The target was a DUF982 domain-containing protein from Phyllobacterium.

Target sequence: MDDYRPFKIISVLRDGKSIGITSAYDAARYILEQWPEDAVGPKLETAKIILLKSLAHECSAAVARVAFVEGAKEAGIYIETSLRPPPTAKHGQRLGKRKPARRA

Starting nanobody, numbered sequentially along the chain: EVQLVESGGGQVETGGSLRLSCQASGSPSKKYIRAWFRQRPGKEREFVATIELSPVTPTYGSSVKGRFTISRDNAKSTVYLQMNSLKPEDTAVYYCYALSPKGHSWGQGTQVTVSS

Co-folded model of the target and the binder:
């Protein structure tokens, strides 16, 4: 039985650093411990439930991944880690439209 | 790792009520996700209810909304599931679940049987 439900990595911004999330368990723990306190909304609420459902094998890890990404976008912390232009392009992320982390 | 102990299951007639308890042993972190799931005969485990800290609004599965209420007593590290207006389709093994910084845990389950 898969206890943590791994999925393709998601990167989120925390205090200027990229944090990798690789499973439904890690995503749920991040919400519990590290979520920006002023970034709660309907996508986060949905993500919480779907992550729990995935940990109980009621839905796939991929479904939970999508839900977490939507919550992270809503909170302004999502870093695109998908395909980047190859050759000379750097793989560092600069997301001009997201809010900075507000944790003091 | 958190150990979870469920209690309060049993047999009850349709329309009746039961209250399940789930006590967590070990460190009762201020930031635990606590939830109830159930597994009906021949079915996959399904979400029943969760209680969270921020926002502090319980969330329920659609089949139990309005009939079940999740609550907690932090001093006892205990989460409750009040089940009212029970139906035969609520017959299941009910599992509590906790997610903490150290991992996640499932209780061993408590049987609820609702007779006609």
């Amino acid at each position: 039985m898969d206890d943590y439900r791994p999925f393709k990595i998601i990167s989120v911004l925390r205090d200027g650093k990229s944090i990798g999330i690789t499973s439904a368990y890690d995503a749920a723990r991040y919400i519990l411990e590290q979520w920006p306190e002023d970034a709660v909304g309907p996508k986060l609420e949905t993500a919480k439930i779907i992550l729990l459902k995935s940990l109980a094998h009621e839905c796939s890890a991929a479904v939970a991944r999508v839900a977490f990404v939507e919550g992270a976008k809503e909170a302004g912390i999502y870093i695109e880690t998908s395909l980047r232009p190859p050759p000379t392009a750097k793989h560092g992320q600069r997301l001009g439209k997201r809010k900075p982390a507000r944790r003091a | 790792e958190v150990q979870l102990v469920e209690s309060g299951g049993g047999q009850v007639e349709t329309g009746g009520s039961l209250r399940l308890s789930c006590q967590a042993s070990g460190s009762p972190s201020k930031k635990y996700i606590r939830a109830w799931f159930r597994q009906r005969p021949g079915k996959e485990r399904e979400f029943v209810a969760t209680i969270e800290l921020s926002p502090v609004t319980p969330t329920y599965g659609s089949s139990v909304k309005g009939r079940f209420t999740i609550s907690r007593d932090n001093a006892k590290s205990t989460v409750y599931l009040q089940m009212n207006s029970l139906k035969p389709e609520d017959t299941a093994v009910y599992y509590c679940y906790a997610l903490s910084p150290k991992g996640h845990s499932w209780g061993q389950g408590t049987q609820v049987t609702v007779s006609s």

All structures and outcomes described here were computed, and none was measured in an experiment.

## Candidate 1: A35F

With A35F, in the binder's CDR1, predicted affinity fell sharply. The alanine had only grazed L52 on a target helix, and with phenylalanine the complex could not be modelled reliably. There may have been too little room for a ring, so the starting design remained the incumbent, the best so far.

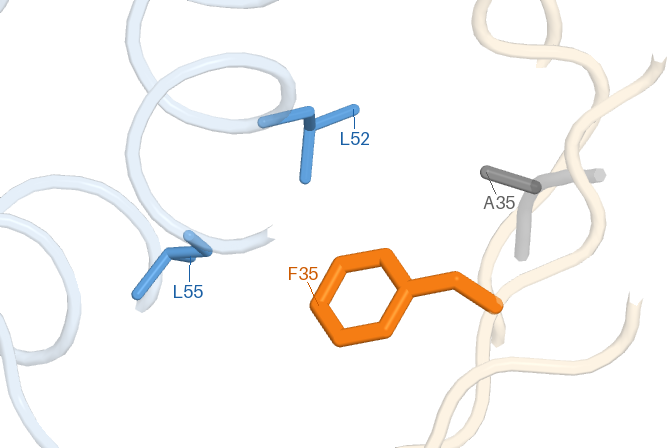
A35F beside target L52 and L55, with the old side chain gray, the new one orange and target residues blue. Here and below, any dashes link polar atoms that lie close in one sampled model; the text counts only contacts that most of the models share.

## Candidate 2: S54T and L99F

Pairing S54T in CDR2 with L99F in CDR3 left predicted affinity about the same. T54 met target E37, whereas serine had no consistent partner. F99 kept leucine's contacts with target Y25, A28 and R29 and added L55, while binder P101 reached target R29. The extra contacts brought no evident benefit, and neither substitution was kept.

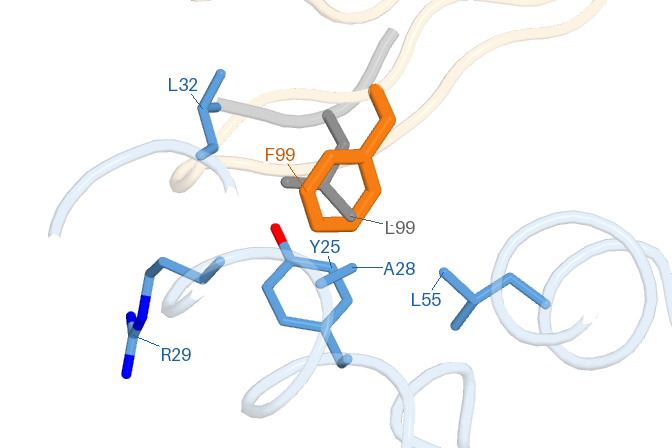
L99F with target Y25, A28, R29, L32 and L55.

## Candidate 3: K102R

The CDR3 substitution K102R made no appreciable difference to predicted affinity. Lysine and arginine are both long and positively charged, and each merely brushed target Y25. This position seemed peripheral, and the incumbent stayed.

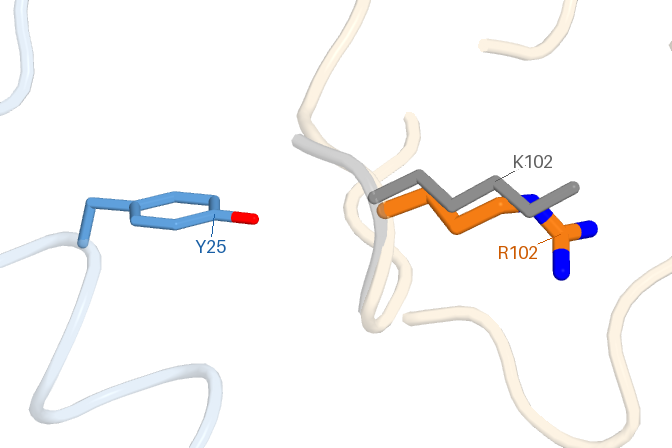
K102R near target Y25.

## Candidate 4: Y97N

Predicted affinity dropped steeply with Y97N in CDR3. The tyrosine had rested against target L52, and the asparagine variant had no dependable binding geometry. A small polar amide was probably a poor replacement for a broad ring next to leucine.

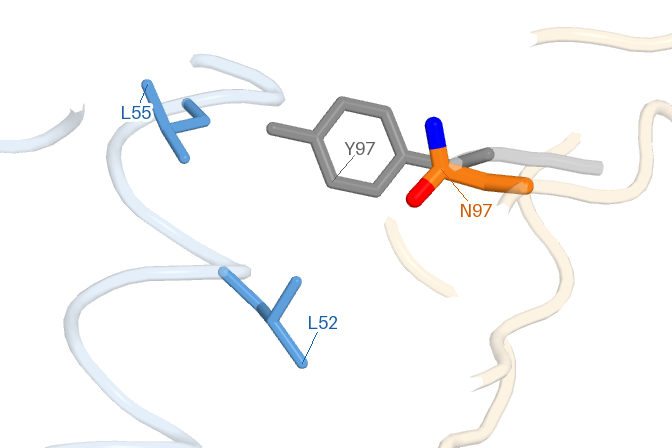
Y97N with target L52 and L55.

## Candidate 5: S100M and G103L

Two CDR3 substitutions, S100M and G103L, together lowered predicted affinity. Both original residues had made backbone hydrogen bonds to target Y25, and the variant's placement was uncertain. Larger side chains can disturb such bonds by crowding or reshaping a loop, although either substitution could have been responsible.

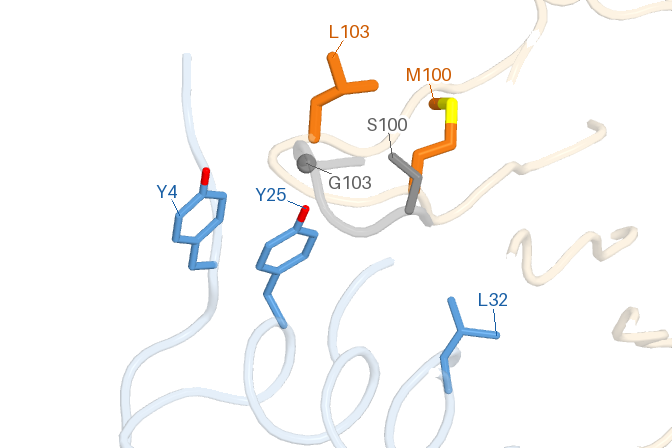
S100M and G103L with target Y4, Y25 and L32.

## Candidate 6: I33D and P101H

Predicted affinity held roughly steady when I33D in CDR1 accompanied P101H in CDR3. Isoleucine had lain against target L32 and L52, but the shorter, charged aspartate only skimmed L32. H101 preserved proline's backbone hydrogen bond to target Y25 and its contact with E33, and added a backbone bond to R29. A loss and a gain may have cancelled, and the pair was not retained.

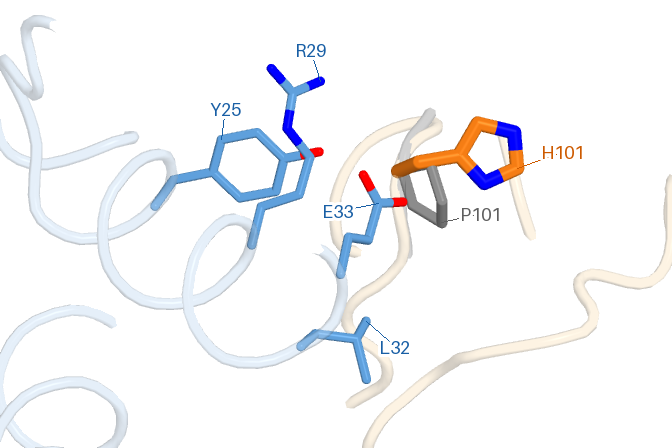
P101H with target Y25, R29, L32 and E33.

## Candidate 7: Y97F

Y97F, which removed only a hydroxyl from this CDR3 residue, reduced predicted affinity. Tyrosine's contact with target L52 gave way to a complex that could not be placed with confidence. An aromatic ring alone was apparently insufficient, though the contacts did not reveal what the hydroxyl contributed.

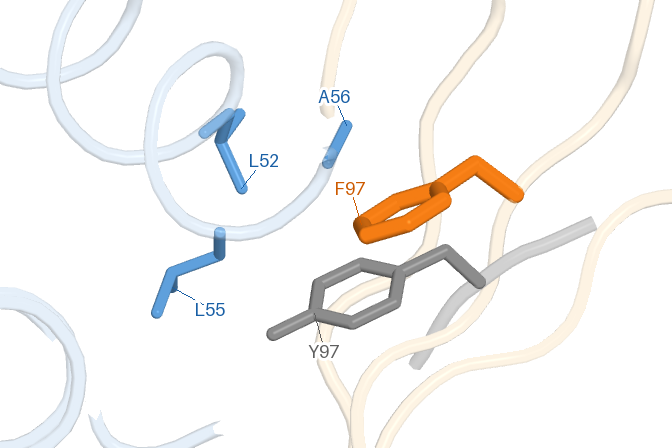
Y97F with target L52, L55 and A56.

## Candidate 8: P55N and Y97H

Combining P55N in CDR2 with Y97H in CDR3 made predicted affinity fall. Binder P55 had no regular target partner, Y97 had contacted target L52, and the variant yielded no trustworthy arrangement. The smaller, more polar histidine was a plausible cause, given the earlier losses at 97, but removing proline could also have loosened CDR2.

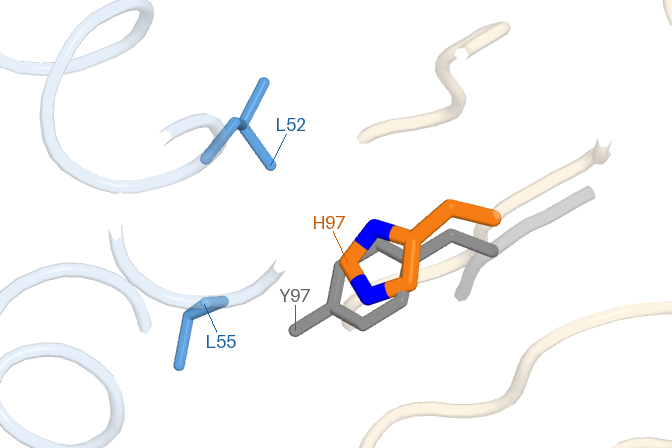
Y97H with target L52 and L55.

## Candidate 9: A35M

A large fall in predicted affinity followed A35M in CDR1. Alanine had made glancing contact with target L52, while methionine left the binding mode unresolved. A flexible side chain thus fared as poorly as the rigid phenylalanine, suggesting that size was the difficulty.

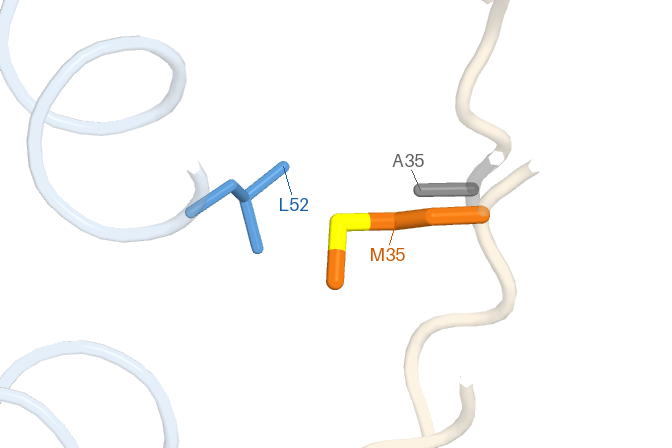
A35M beside target L52.

## Candidate 10: T59I

With T59I in CDR2, predicted affinity was essentially unchanged. Threonine and isoleucine, both branched near the backbone, each leaned against target I49. Greater hydrophobicity seemed to add little to this contact, so the incumbent kept its threonine.

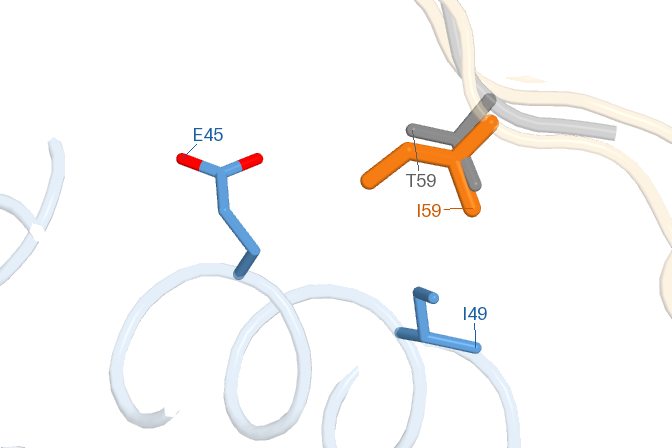
T59I with target E45 and I49.

## Candidate 11: Y32S and L99F

Y32S in CDR1 and L99F in CDR3 jointly left predicted affinity level. Serine lost the faint contact that binder Y32 had made with target L32. F99 touched target L32 and L55 as well as leucine's partners Y25, A28 and R29. Once again a wider footprint at 99 came without a net gain, and the incumbent stood.

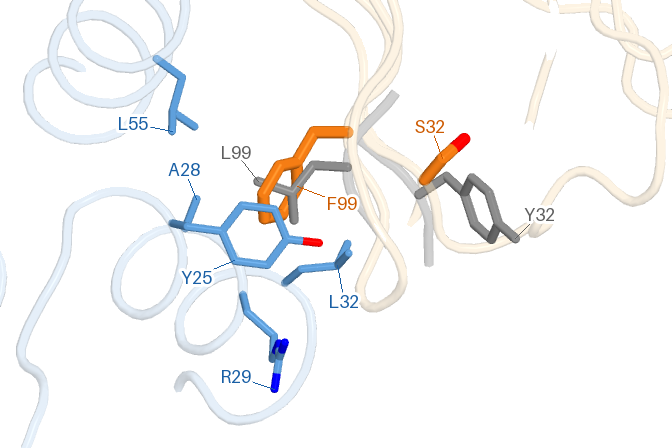
L99F and Y32S with target Y25, A28, R29, L32 and L55.

## Candidate 12: P55T and H104D

Predicted affinity declined with P55T in CDR2 plus H104D in CDR3. The proline had made no lasting target contact, whereas the histidine had rested on target Y4. No reliable complex emerged for the pair. Aspartate may have sacrificed ring packing and placed negative charge near target D3, but its effect was not tested alone.

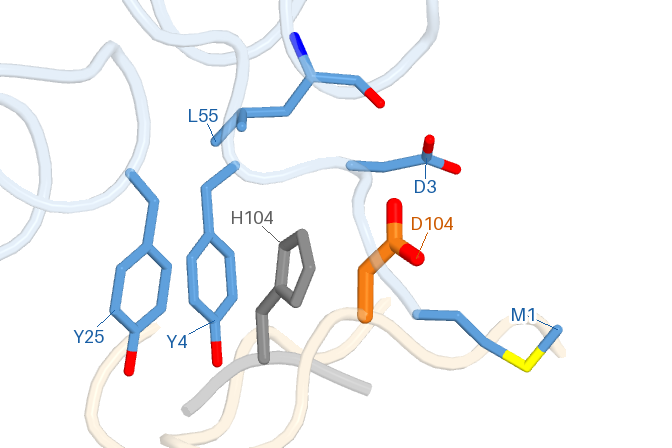
H104D with target M1, D3, Y4, Y25 and L55.

## Candidate 13: P101T

The CDR3 substitution P101T raised predicted affinity, and this candidate became the incumbent. Threonine, like proline, formed a backbone hydrogen bond to target Y25 and lay against E33, so the contacts did not explain the gain. Releasing proline's ring constraint may have let the loop settle more comfortably.

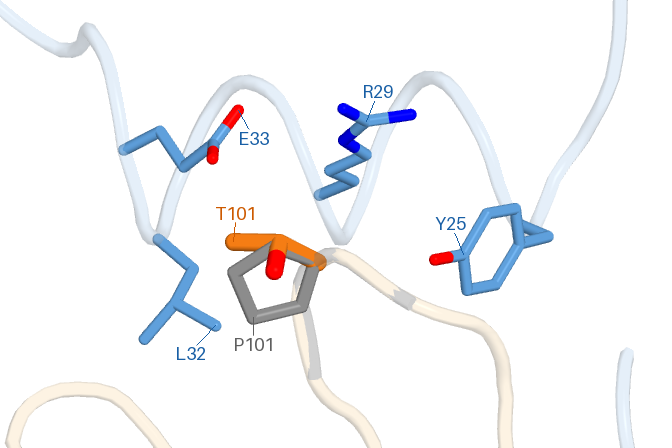
P101T with target Y25, R29, L32 and E33.

## Candidate 14: K102W

On the new incumbent, K102W in CDR3 had little effect on predicted affinity. Lysine had grazed target Y4 and Y25, and tryptophan grazed only Y25, while binder Y97 picked up target L55. Tolerance of both arginine and tryptophan suggested that this side chain contributed little. K102 stayed.

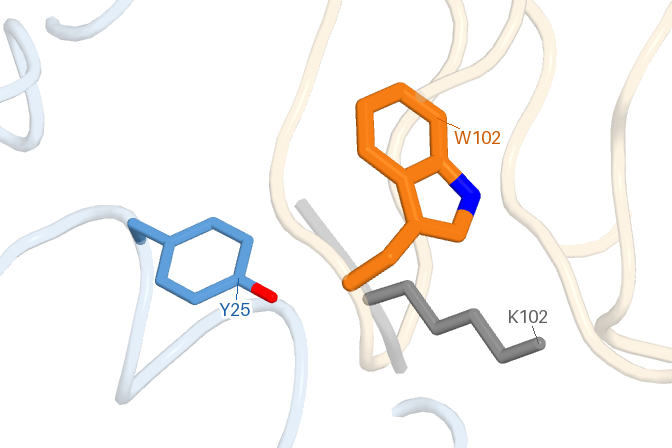
K102W near target Y25.

## Candidate 15: Y97I

Y97I in CDR3 caused a steep fall in predicted affinity. Isoleucine contacted target A56 instead of L52, and the nanobody shifted. Binder K31 lost target L32, binder I33 lost L52, and binder F37 lost A56.

New contacts did not compensate: binder R45 met target E58, binder F47 met L52, and binder T59 hydrogen-bonded to target E45. Taken with the other replacements, this suggested that tyrosine's particular shape and chemistry helped seat the whole binder.

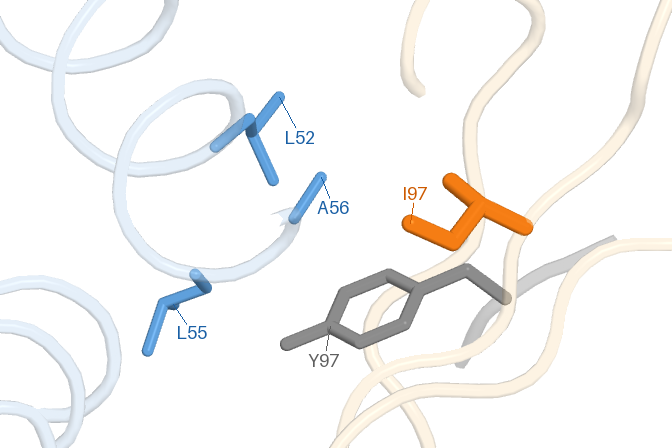
Y97I with target L52, L55 and A56.

## Candidate 16: Y32S and I33F

Predicted affinity rose with the CDR1 pair Y32S and I33F, and both passed into the incumbent. Serine, like tyrosine, only brushed target L32. F33 kept isoleucine's contacts with target L32 and L52 and extended to A28 and K48. A ring can span such nonpolar surface, including a lysine's hydrocarbon stem. That offered a likely explanation, although neither substitution was tested alone.

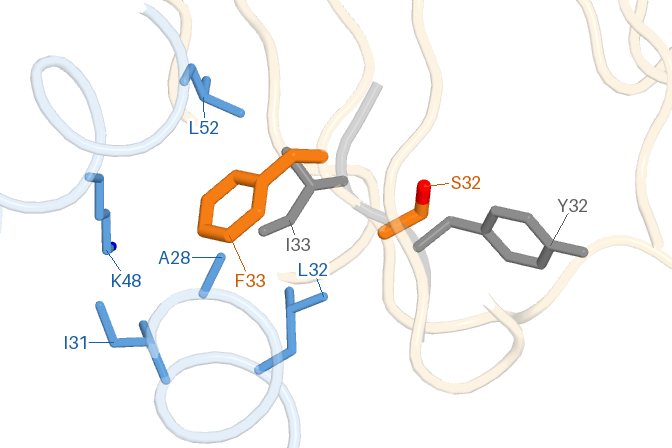
I33F and Y32S with target A28, I31, L32, K48 and L52.

## Candidate 17: S32M and G103T

When S32M in CDR1 was joined by G103T in CDR3, predicted affinity fell heavily. Methionine stayed at the fringe of target L32, and T103 preserved the backbone hydrogen bond to target Y25, but binder H104 lost its contact with target Y4. Glycine allows backbone shapes that threonine resists, so the neighbouring histidine may have been displaced. A cost from M32 could not be excluded.

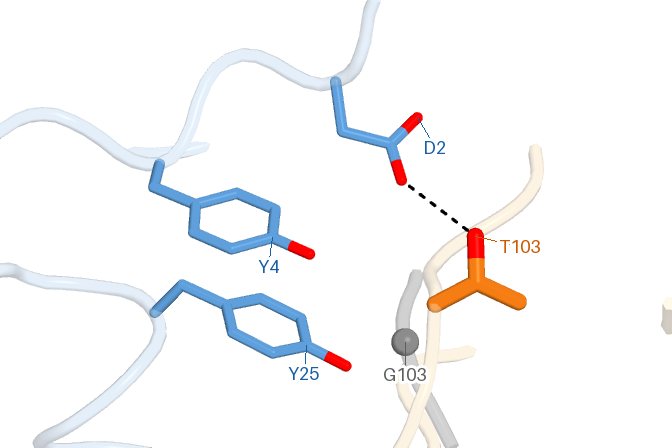
G103T with target D2, Y4 and Y25.

## Candidate 18: P55T and S100T

P55T in CDR2 together with S100T in CDR3 increased predicted affinity, and both were kept. Binder position 55 still had no steady partner, T100 maintained serine's backbone hydrogen bond to target Y25, and binder E52 lost packing against target K48. These contacts did not account for the improvement, and neither substitution could be credited separately.

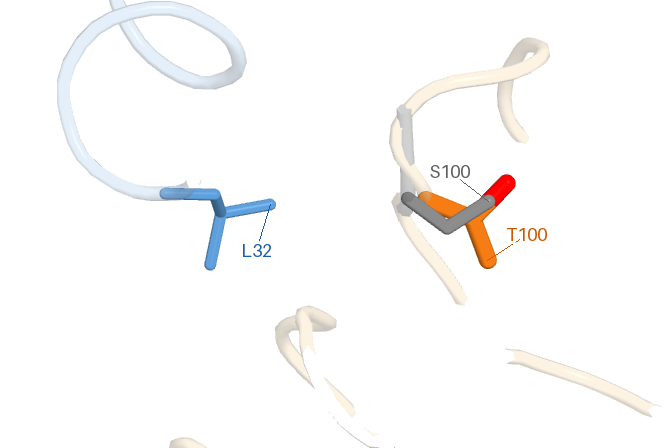
S100T near target L32.

## The resulting design

Candidate 18 was the best overall, carrying Y32S, I33F, P55T, S100T and P101T. Its predicted affinity was far above that of the starting design, and its interface was modelled with confidence.

Final sequence: EVQLVESGGGQVETGGSLRLSCQASGSPSKKSFRAWFRQRPGKEREFVATIELSTVTPTYGSSVKGRFTISRDNAKSTVYLQMNSLKPEDTAVYYCYALTTKGHSWGQGTQVTVSS

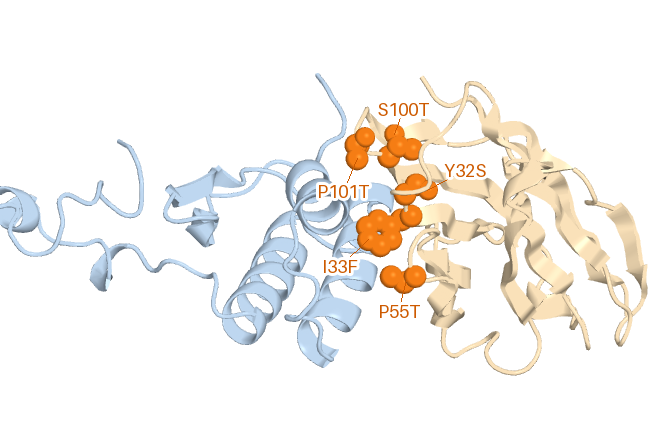
The whole final complex, with the target pale blue, the binder pale orange and side chains that differ from the start as orange spheres.

## What the predictions favored

The predictions favored nonpolar cover over the target's helical surface. Binder F33 spanned target A28, L32, K48 and L52, with binder F37, T50 and Y97 also gathered around L52. Binder F47 and T59 covered target I49, and binder F37 and W106 met target A56. At the polar margins, binder E52 formed a salt bridge with target K48 in the final model, and F47 made a backbone hydrogen bond to target E58. Of these binder positions, only 33, 59 and 97 were varied. They favored tyrosine specifically at 97 and probably an aromatic ring at 33, while threonine sufficed at 59.

Around target Y25, the preference was for a CDR3 able to make backbone hydrogen bonds through compact residues, namely T100, T101 and G103. In the final model, T101 also bonded to target R29. Leucine was enough at binder 99, and H104 lay against target Y4 and Y25 while hydrogen-bonding to the backbone of D3.

The predictions argued against enlarging binder A35 or replacing Y97. More tentatively, since the evidence came from paired substitutions, they disfavored replacing G103, adding much bulk at 100 or putting an acid at 104. Larger side chains at 99 and 102 brought no evident gain in predicted affinity, even when they added contacts.